# A nanobody against V-type ATP synthase subunit F

Our target was V-type ATP synthase subunit F from Chloroflexota.

Target sequence: MARITVITTSDLAPGFRLTGARVLVADDAARAERLLRQELEEGRPGIIALLEPFYHALPEDLLHRIQTEYEPLVMPLPDGLPGRGQIARRQRLAEMMRRVIGYSLTFRGEEA

Starting nanobody, numbered sequentially along the chain: EVQLVESGGGLVQAGGSLRLSCVASGITLEDEVIAWYRQPPGNERDWVATILDDLTVYADSVKGRFTVSRDNAKNTLYLQMNSLEPEDTATYYCWDLLDQIWGQGTLVTVSS

Nothing was measured in a lab: every structure and every outcome here is a computed prediction.

## CDR2 and CDR1 near target L18

We began in the binder's CDR2 with T50→Q, which seemed, in the prediction, to leave affinity much lower. T50 had rested against target L18 and hydrogen-bonded to its backbone, whereas the variant could not be placed reliably on the target. Glutamine can form hydrogen bonds too, but its polar end probably reached too far for this one.

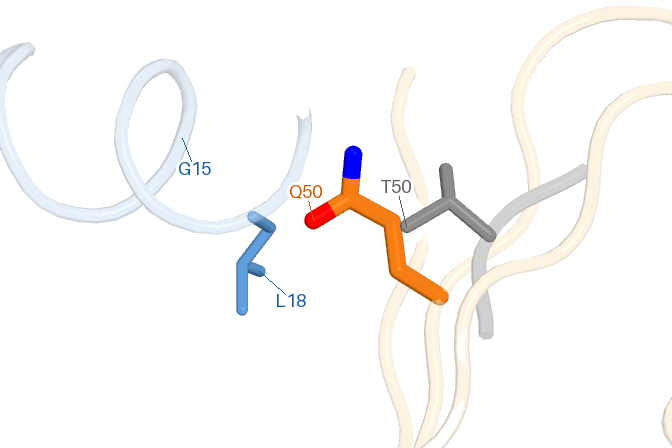
T50→Q with target G15 and L18, showing the old side chain in gray, the new one in orange and target residues in blue. Dashes in these pictures mark polar contacts in a single prediction; the text counts only contacts that most of the models share.

V33→W, in CDR1, was expected to weaken the complex greatly. The valine had only grazed target L18 and M97. With tryptophan no dependable arrangement emerged, which suggests that any spare room there could not hold a rigid double ring.

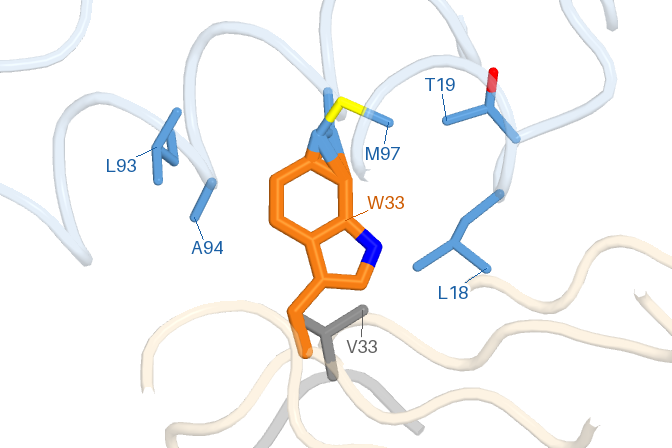
V33→W with target L18, T19, L93, A94 and M97.

Back in CDR2, T50→Y sharply weakened predicted binding, and the binder's placement again became uncertain. Tyrosine kept a hydroxyl but carried it far from where threonine had met the backbone of target L18. Taken with the glutamine result, this pointed to a need for a short side chain.

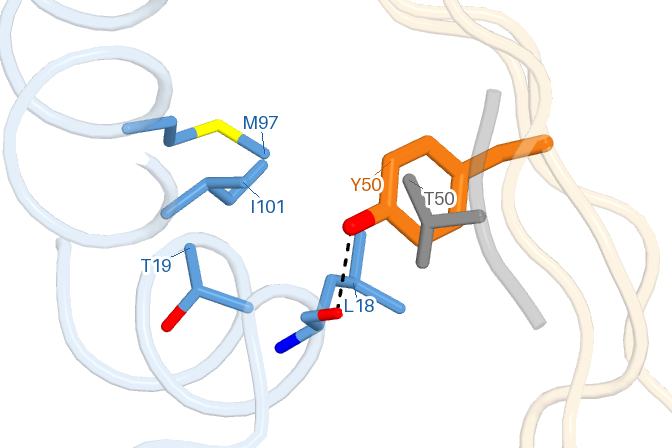
T50→Y with target L18, T19, M97 and I101.

## The loops near target T19 and R98

As a result of E32→D in CDR1 and V57→S in CDR2, computed affinity fell steeply. Binder E32 had just brushed target R90, while V57 had leaned on target T19. The modelled complex was too uncertain to read. Losing valine's nonpolar surface may have mattered, but we could not separate the two substitutions.

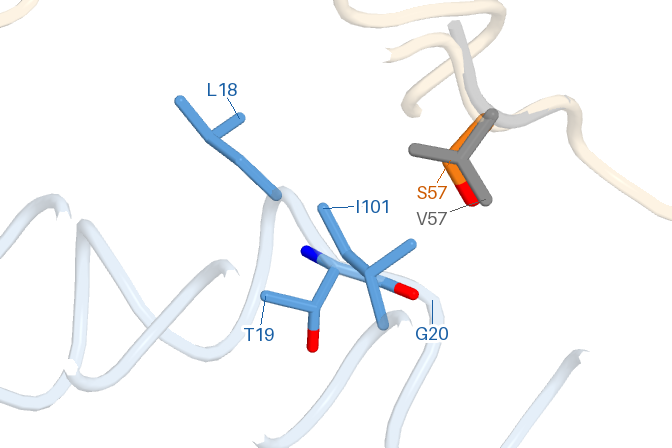
V57→S, laid onto the earlier design's pose, with target L18, T19, G20 and I101.

It appeared that D53→P with V57→I, both in CDR2, left predicted affinity far lower. D53 had formed a salt bridge with target R98, and proline both removed that charge and constrained the backbone. Isoleucine added bulk where valine had met target T19. With no trustworthy structure, either could have been responsible.

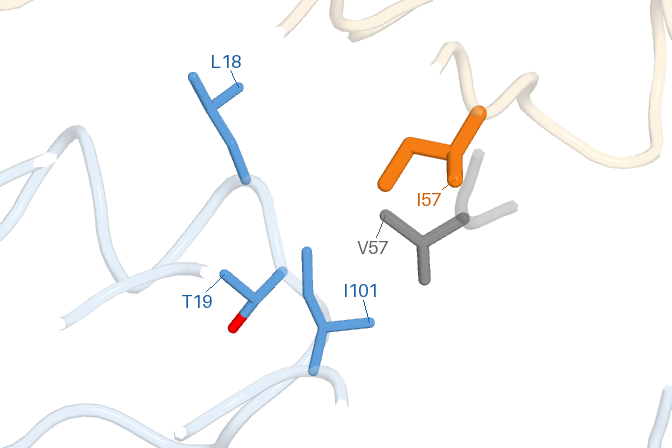
V57→I with target L18, T19 and I101.

L55→Y, also in CDR2, was expected to make the complex much weaker. The leucine had lain against target R98, whose side chain has a nonpolar stretch before its charged tip. The variant found no clear position on the target, perhaps because a stiff ring fitted less well than leucine.

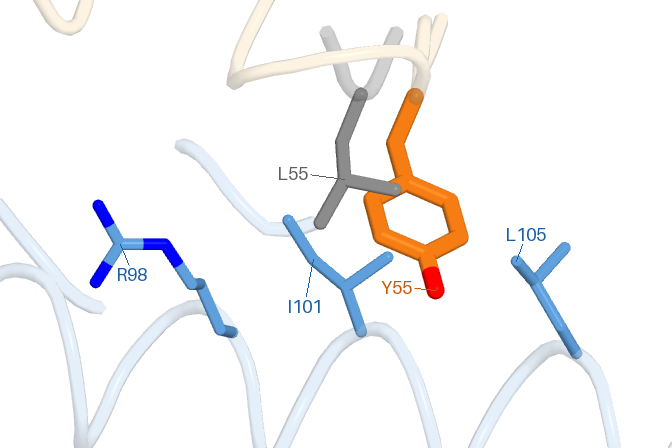
L55→Y with target R98, I101 and L105.

## CDR3 and the target's P14 patch

L97→Q, in CDR3, greatly weakened modelled binding. The binder's leucine had nestled against target P14, G15, L18 and M97, and without it the placement was unreliable. Glutamine is similar in size, so the likely cost was putting a polar amide on a greasy surface.

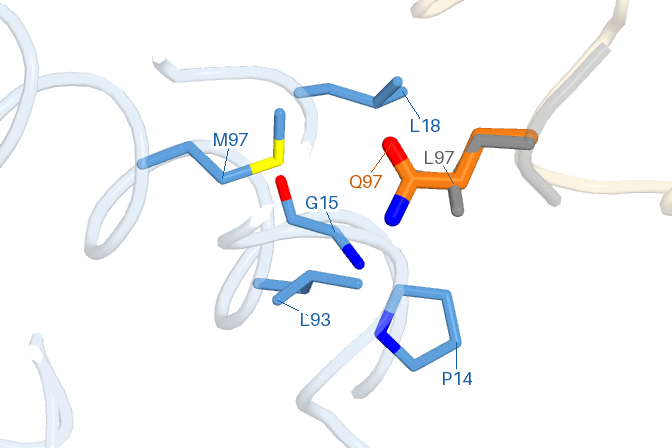
L97→Q, laid onto the earlier design's pose, with target P14, G15, L18, L93 and M97.

With L97→S and D99→Y together in CDR3, predicted affinity dropped a long way, and no convincing complex formed. Serine offered little to cover the patch that leucine had occupied, while binder D99 had made no consistent contact. The result agreed with a need for a hydrophobic residue at 97, although the tyrosine may have contributed.

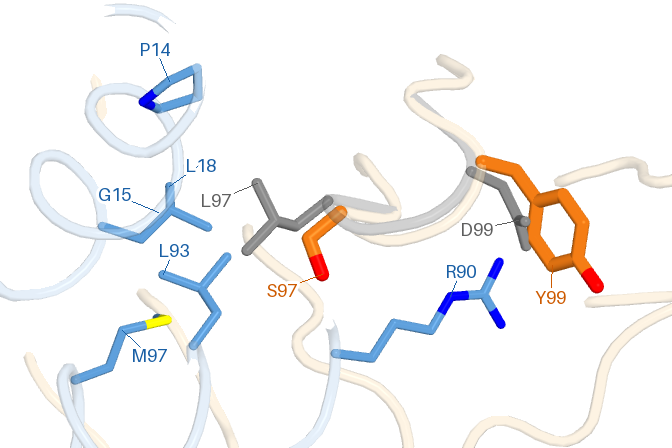
L97→S and D99→Y, laid onto the earlier design's pose, with target P14, G15, L18, R90, L93 and M97.

## CDR1 and CDR2 along target R90 to I101

E32→S in CDR1 with L55→R in CDR2 seemed to leave computed affinity lower. The pair removed a negative charge near target R90 and put a positive one where leucine had touched target R98. Less favorable electrostatics was a plausible cause, but the structure was uncertain and neither substitution was tried alone.

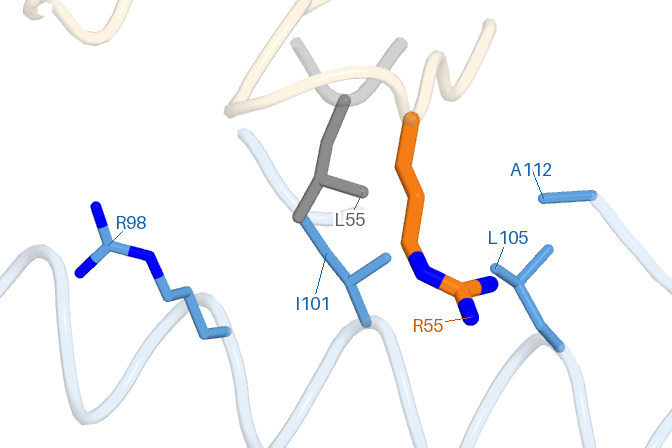
L55→R with target R98, I101, L105 and A112.

D53→Y, in CDR2, was expected to weaken the complex. A neutral tyrosine could not reproduce the aspartate's salt bridge to target R98, and the variant had no well-defined placement. Because this substitution came alone, it gave better evidence for keeping the aspartate. The starting nanobody was still the best design so far.

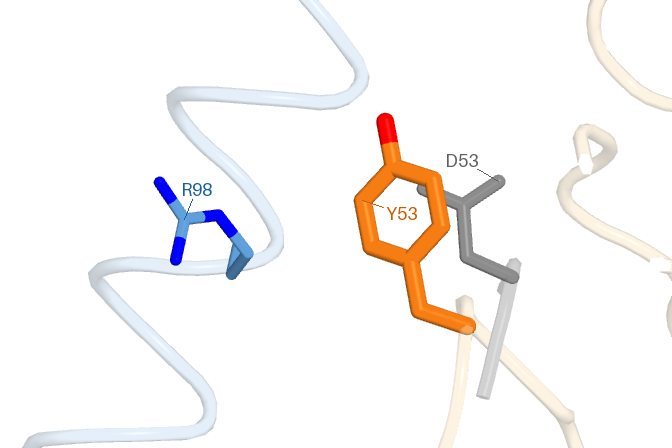
D53→Y with target R98.

V33→L, in CDR1, strengthened predicted binding. Where valine had hardly reached target L18 and M97, leucine settled against target R90 and L93. Binder L55 and V57 also picked up target I101, while V57 let go of T19. A modest extension apparently used space that tryptophan had overfilled, and this variant became the best design so far.

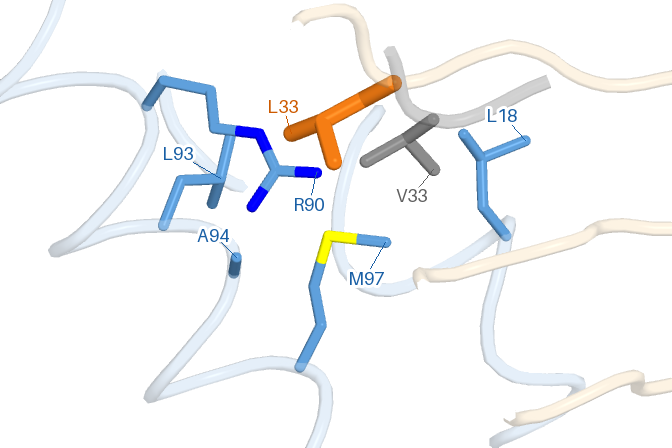
V33→L with target L18, R90, L93, A94 and M97.

On that background, D31→P in CDR1 brought a large fall in computed affinity. The aspartate had only skimmed target R90, yet the proline variant could not be positioned with any certainty. So light a contact hardly explained the loss; proline may have distorted the loop carrying L33.

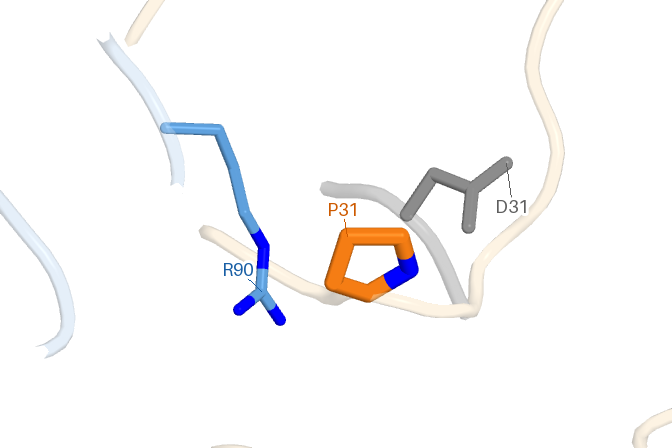
D31→P, laid onto the earlier design's pose, with target R90.

It seemed that D31→S, at the same position, left predicted affinity lower. Serine grazed target R90 much as aspartate had, but that arginine changed partners. It gained a salt bridge with binder E32, while losing one it had made with D53 and its packing against L33. D31 may therefore have helped indirectly, by organizing the surroundings of R90.

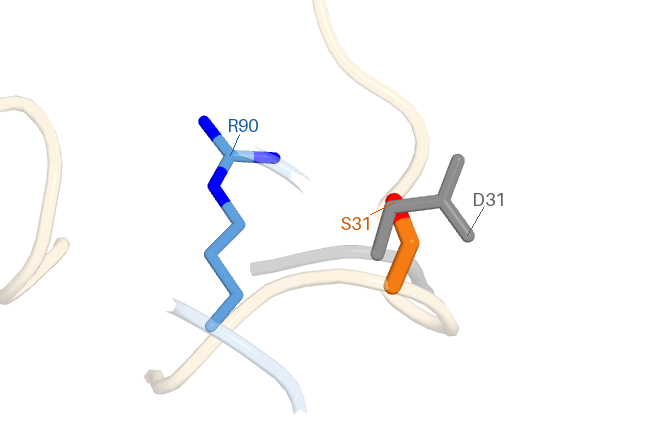
D31→S with target R90.

L52→R with V57→Y, both in CDR2, was expected to weaken the complex severely. In the best design so far, L52 lay against target A94, M97 and R98, and V57 against I101. The variant gave no credible arrangement. A positive charge beside R98 or a bulky ring beside I101 could each have been the obstacle.

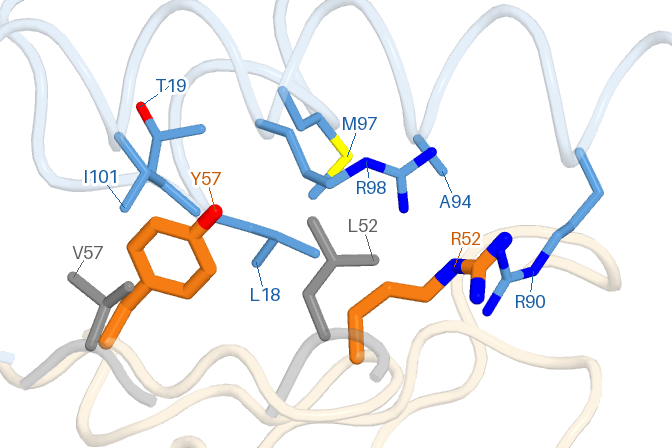
L52→R and V57→Y, laid onto the earlier design's pose, with target L18, T19, R90, A94, M97, R98 and I101.

## Side chains facing target R90, M97 and L18

L98→F, in CDR3, strengthened modelled binding. Both side chains rested on target R90, but an aromatic ring can offer arginine a flat face and a cation–π interaction, which may explain the gain. Meanwhile binder V57 regained target T19, L33 lost R90 and L93, and L52 lost A94. We carried F98 forward alongside L33.

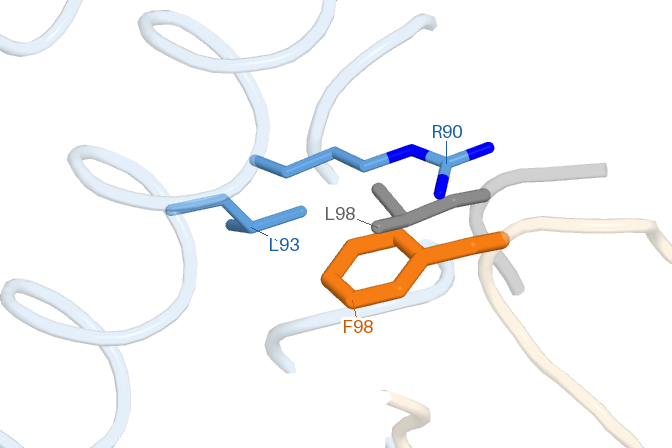
L98→F with target R90 and L93.

As a result of L52→Y, in CDR2, predicted affinity decreased sharply. The leucine had been tucked against target M97 and R98, and with tyrosine the binder's position was unresolved. Like the earlier arginine, tyrosine was larger and more polar, so this site probably suited a compact hydrophobic side chain.

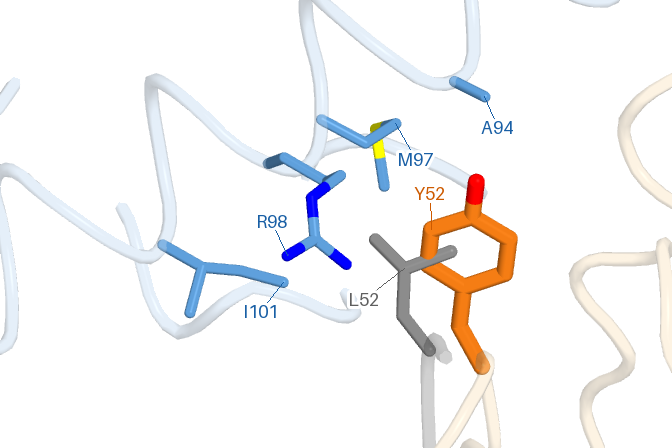
L52→Y with target A94, M97, R98 and I101.

A35→Y, in CDR1, appeared to leave computed affinity much lower. The alanine had touched target L18, as had binder Y37, W47, T50, W95 and L97. The variant yielded no reliable complex, most likely because its ring took up the space that L18 needed.

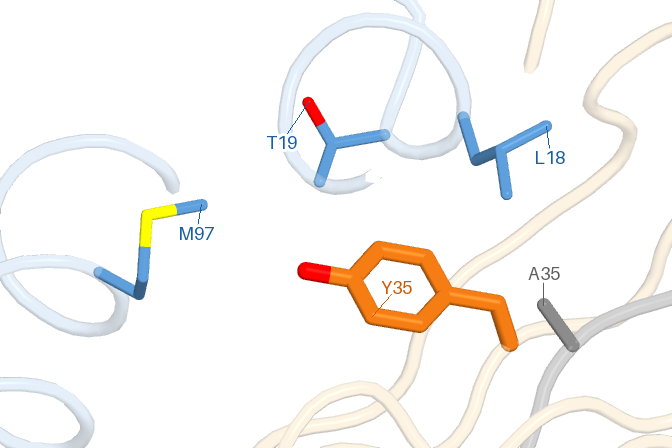
A35→Y with target L18, T19 and M97.

E32→N with L33→I, both in CDR1, was expected to strengthen the complex. Asparagine brushed target R90 as lightly as glutamate had. Isoleucine kept leucine's contact with target M97 and added A94. Binder L97 regained M97, while L55 lost R98 and V57 lost T19. Branching closer to the backbone may have improved the fit at 33, but the credit belonged to the pair, and we kept both.

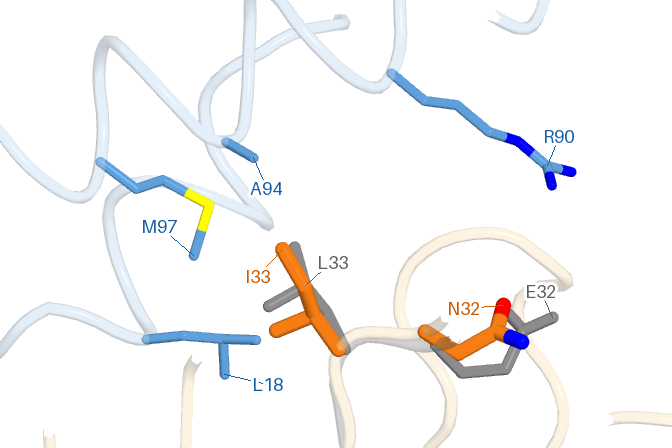
L33→I and E32→N with target L18, R90, A94 and M97.

## What the target wants from a binder

That last variant was the best overall, differing from the start by E32→N, V33→I and L98→F. Its predicted binding was far stronger than the starting nanobody's, though the modelled interface was only moderately certain.

Final sequence: EVQLVESGGGLVQAGGSLRLSCVASGITLEDNIIAWYRQPPGNERDWVATILDDLTVYADSVKGRFTVSRDNAKNTLYLQMNSLEPEDTATYYCWDLFDQIWGQGTLVTVSS

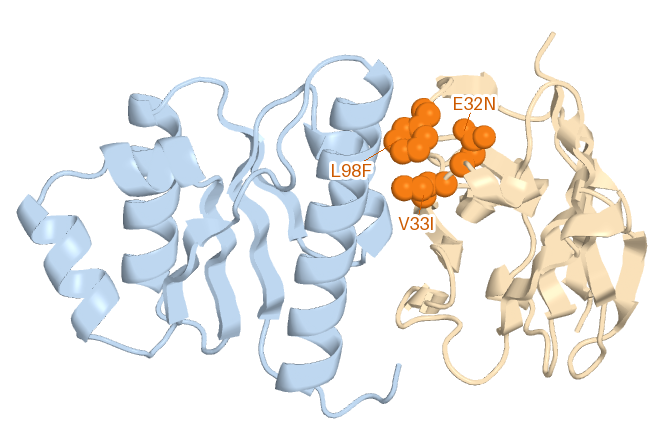
The final complex, with the target in pale blue, the binder in pale orange and the side chains that differ from the start as orange spheres.

The predictions favored a close-fitting, largely hydrophobic cradle for target L18. On the binder, that meant a small A35, a short T50 hydrogen-bonding to the target backbone, and a nonpolar L97 also covering target P14, G15 and M97. Binder Y37, W47 and W95 completed the cradle but were never varied.

Along target A94 to I101, they favored medium aliphatic side chains: leucine or isoleucine at binder position 33, and leucine at 52 and 55. Binder V57 also sat here, though it was only ever changed in pairs.

The target's arginines were best served by an aspartate at binder position 53 for R98, and by phenylalanine at 98 and aspartate at 31 near R90. In the final model, binder D99 also formed a salt bridge with target R90, and binder K63 formed one with target E110 despite lying near the like-charged R108.

The predictions argued against large aromatic rings at binder positions 33, 35, 50, 52 and 55, longer side chains at 50, polar residues at 97, and giving up the aspartates at 31 and 53.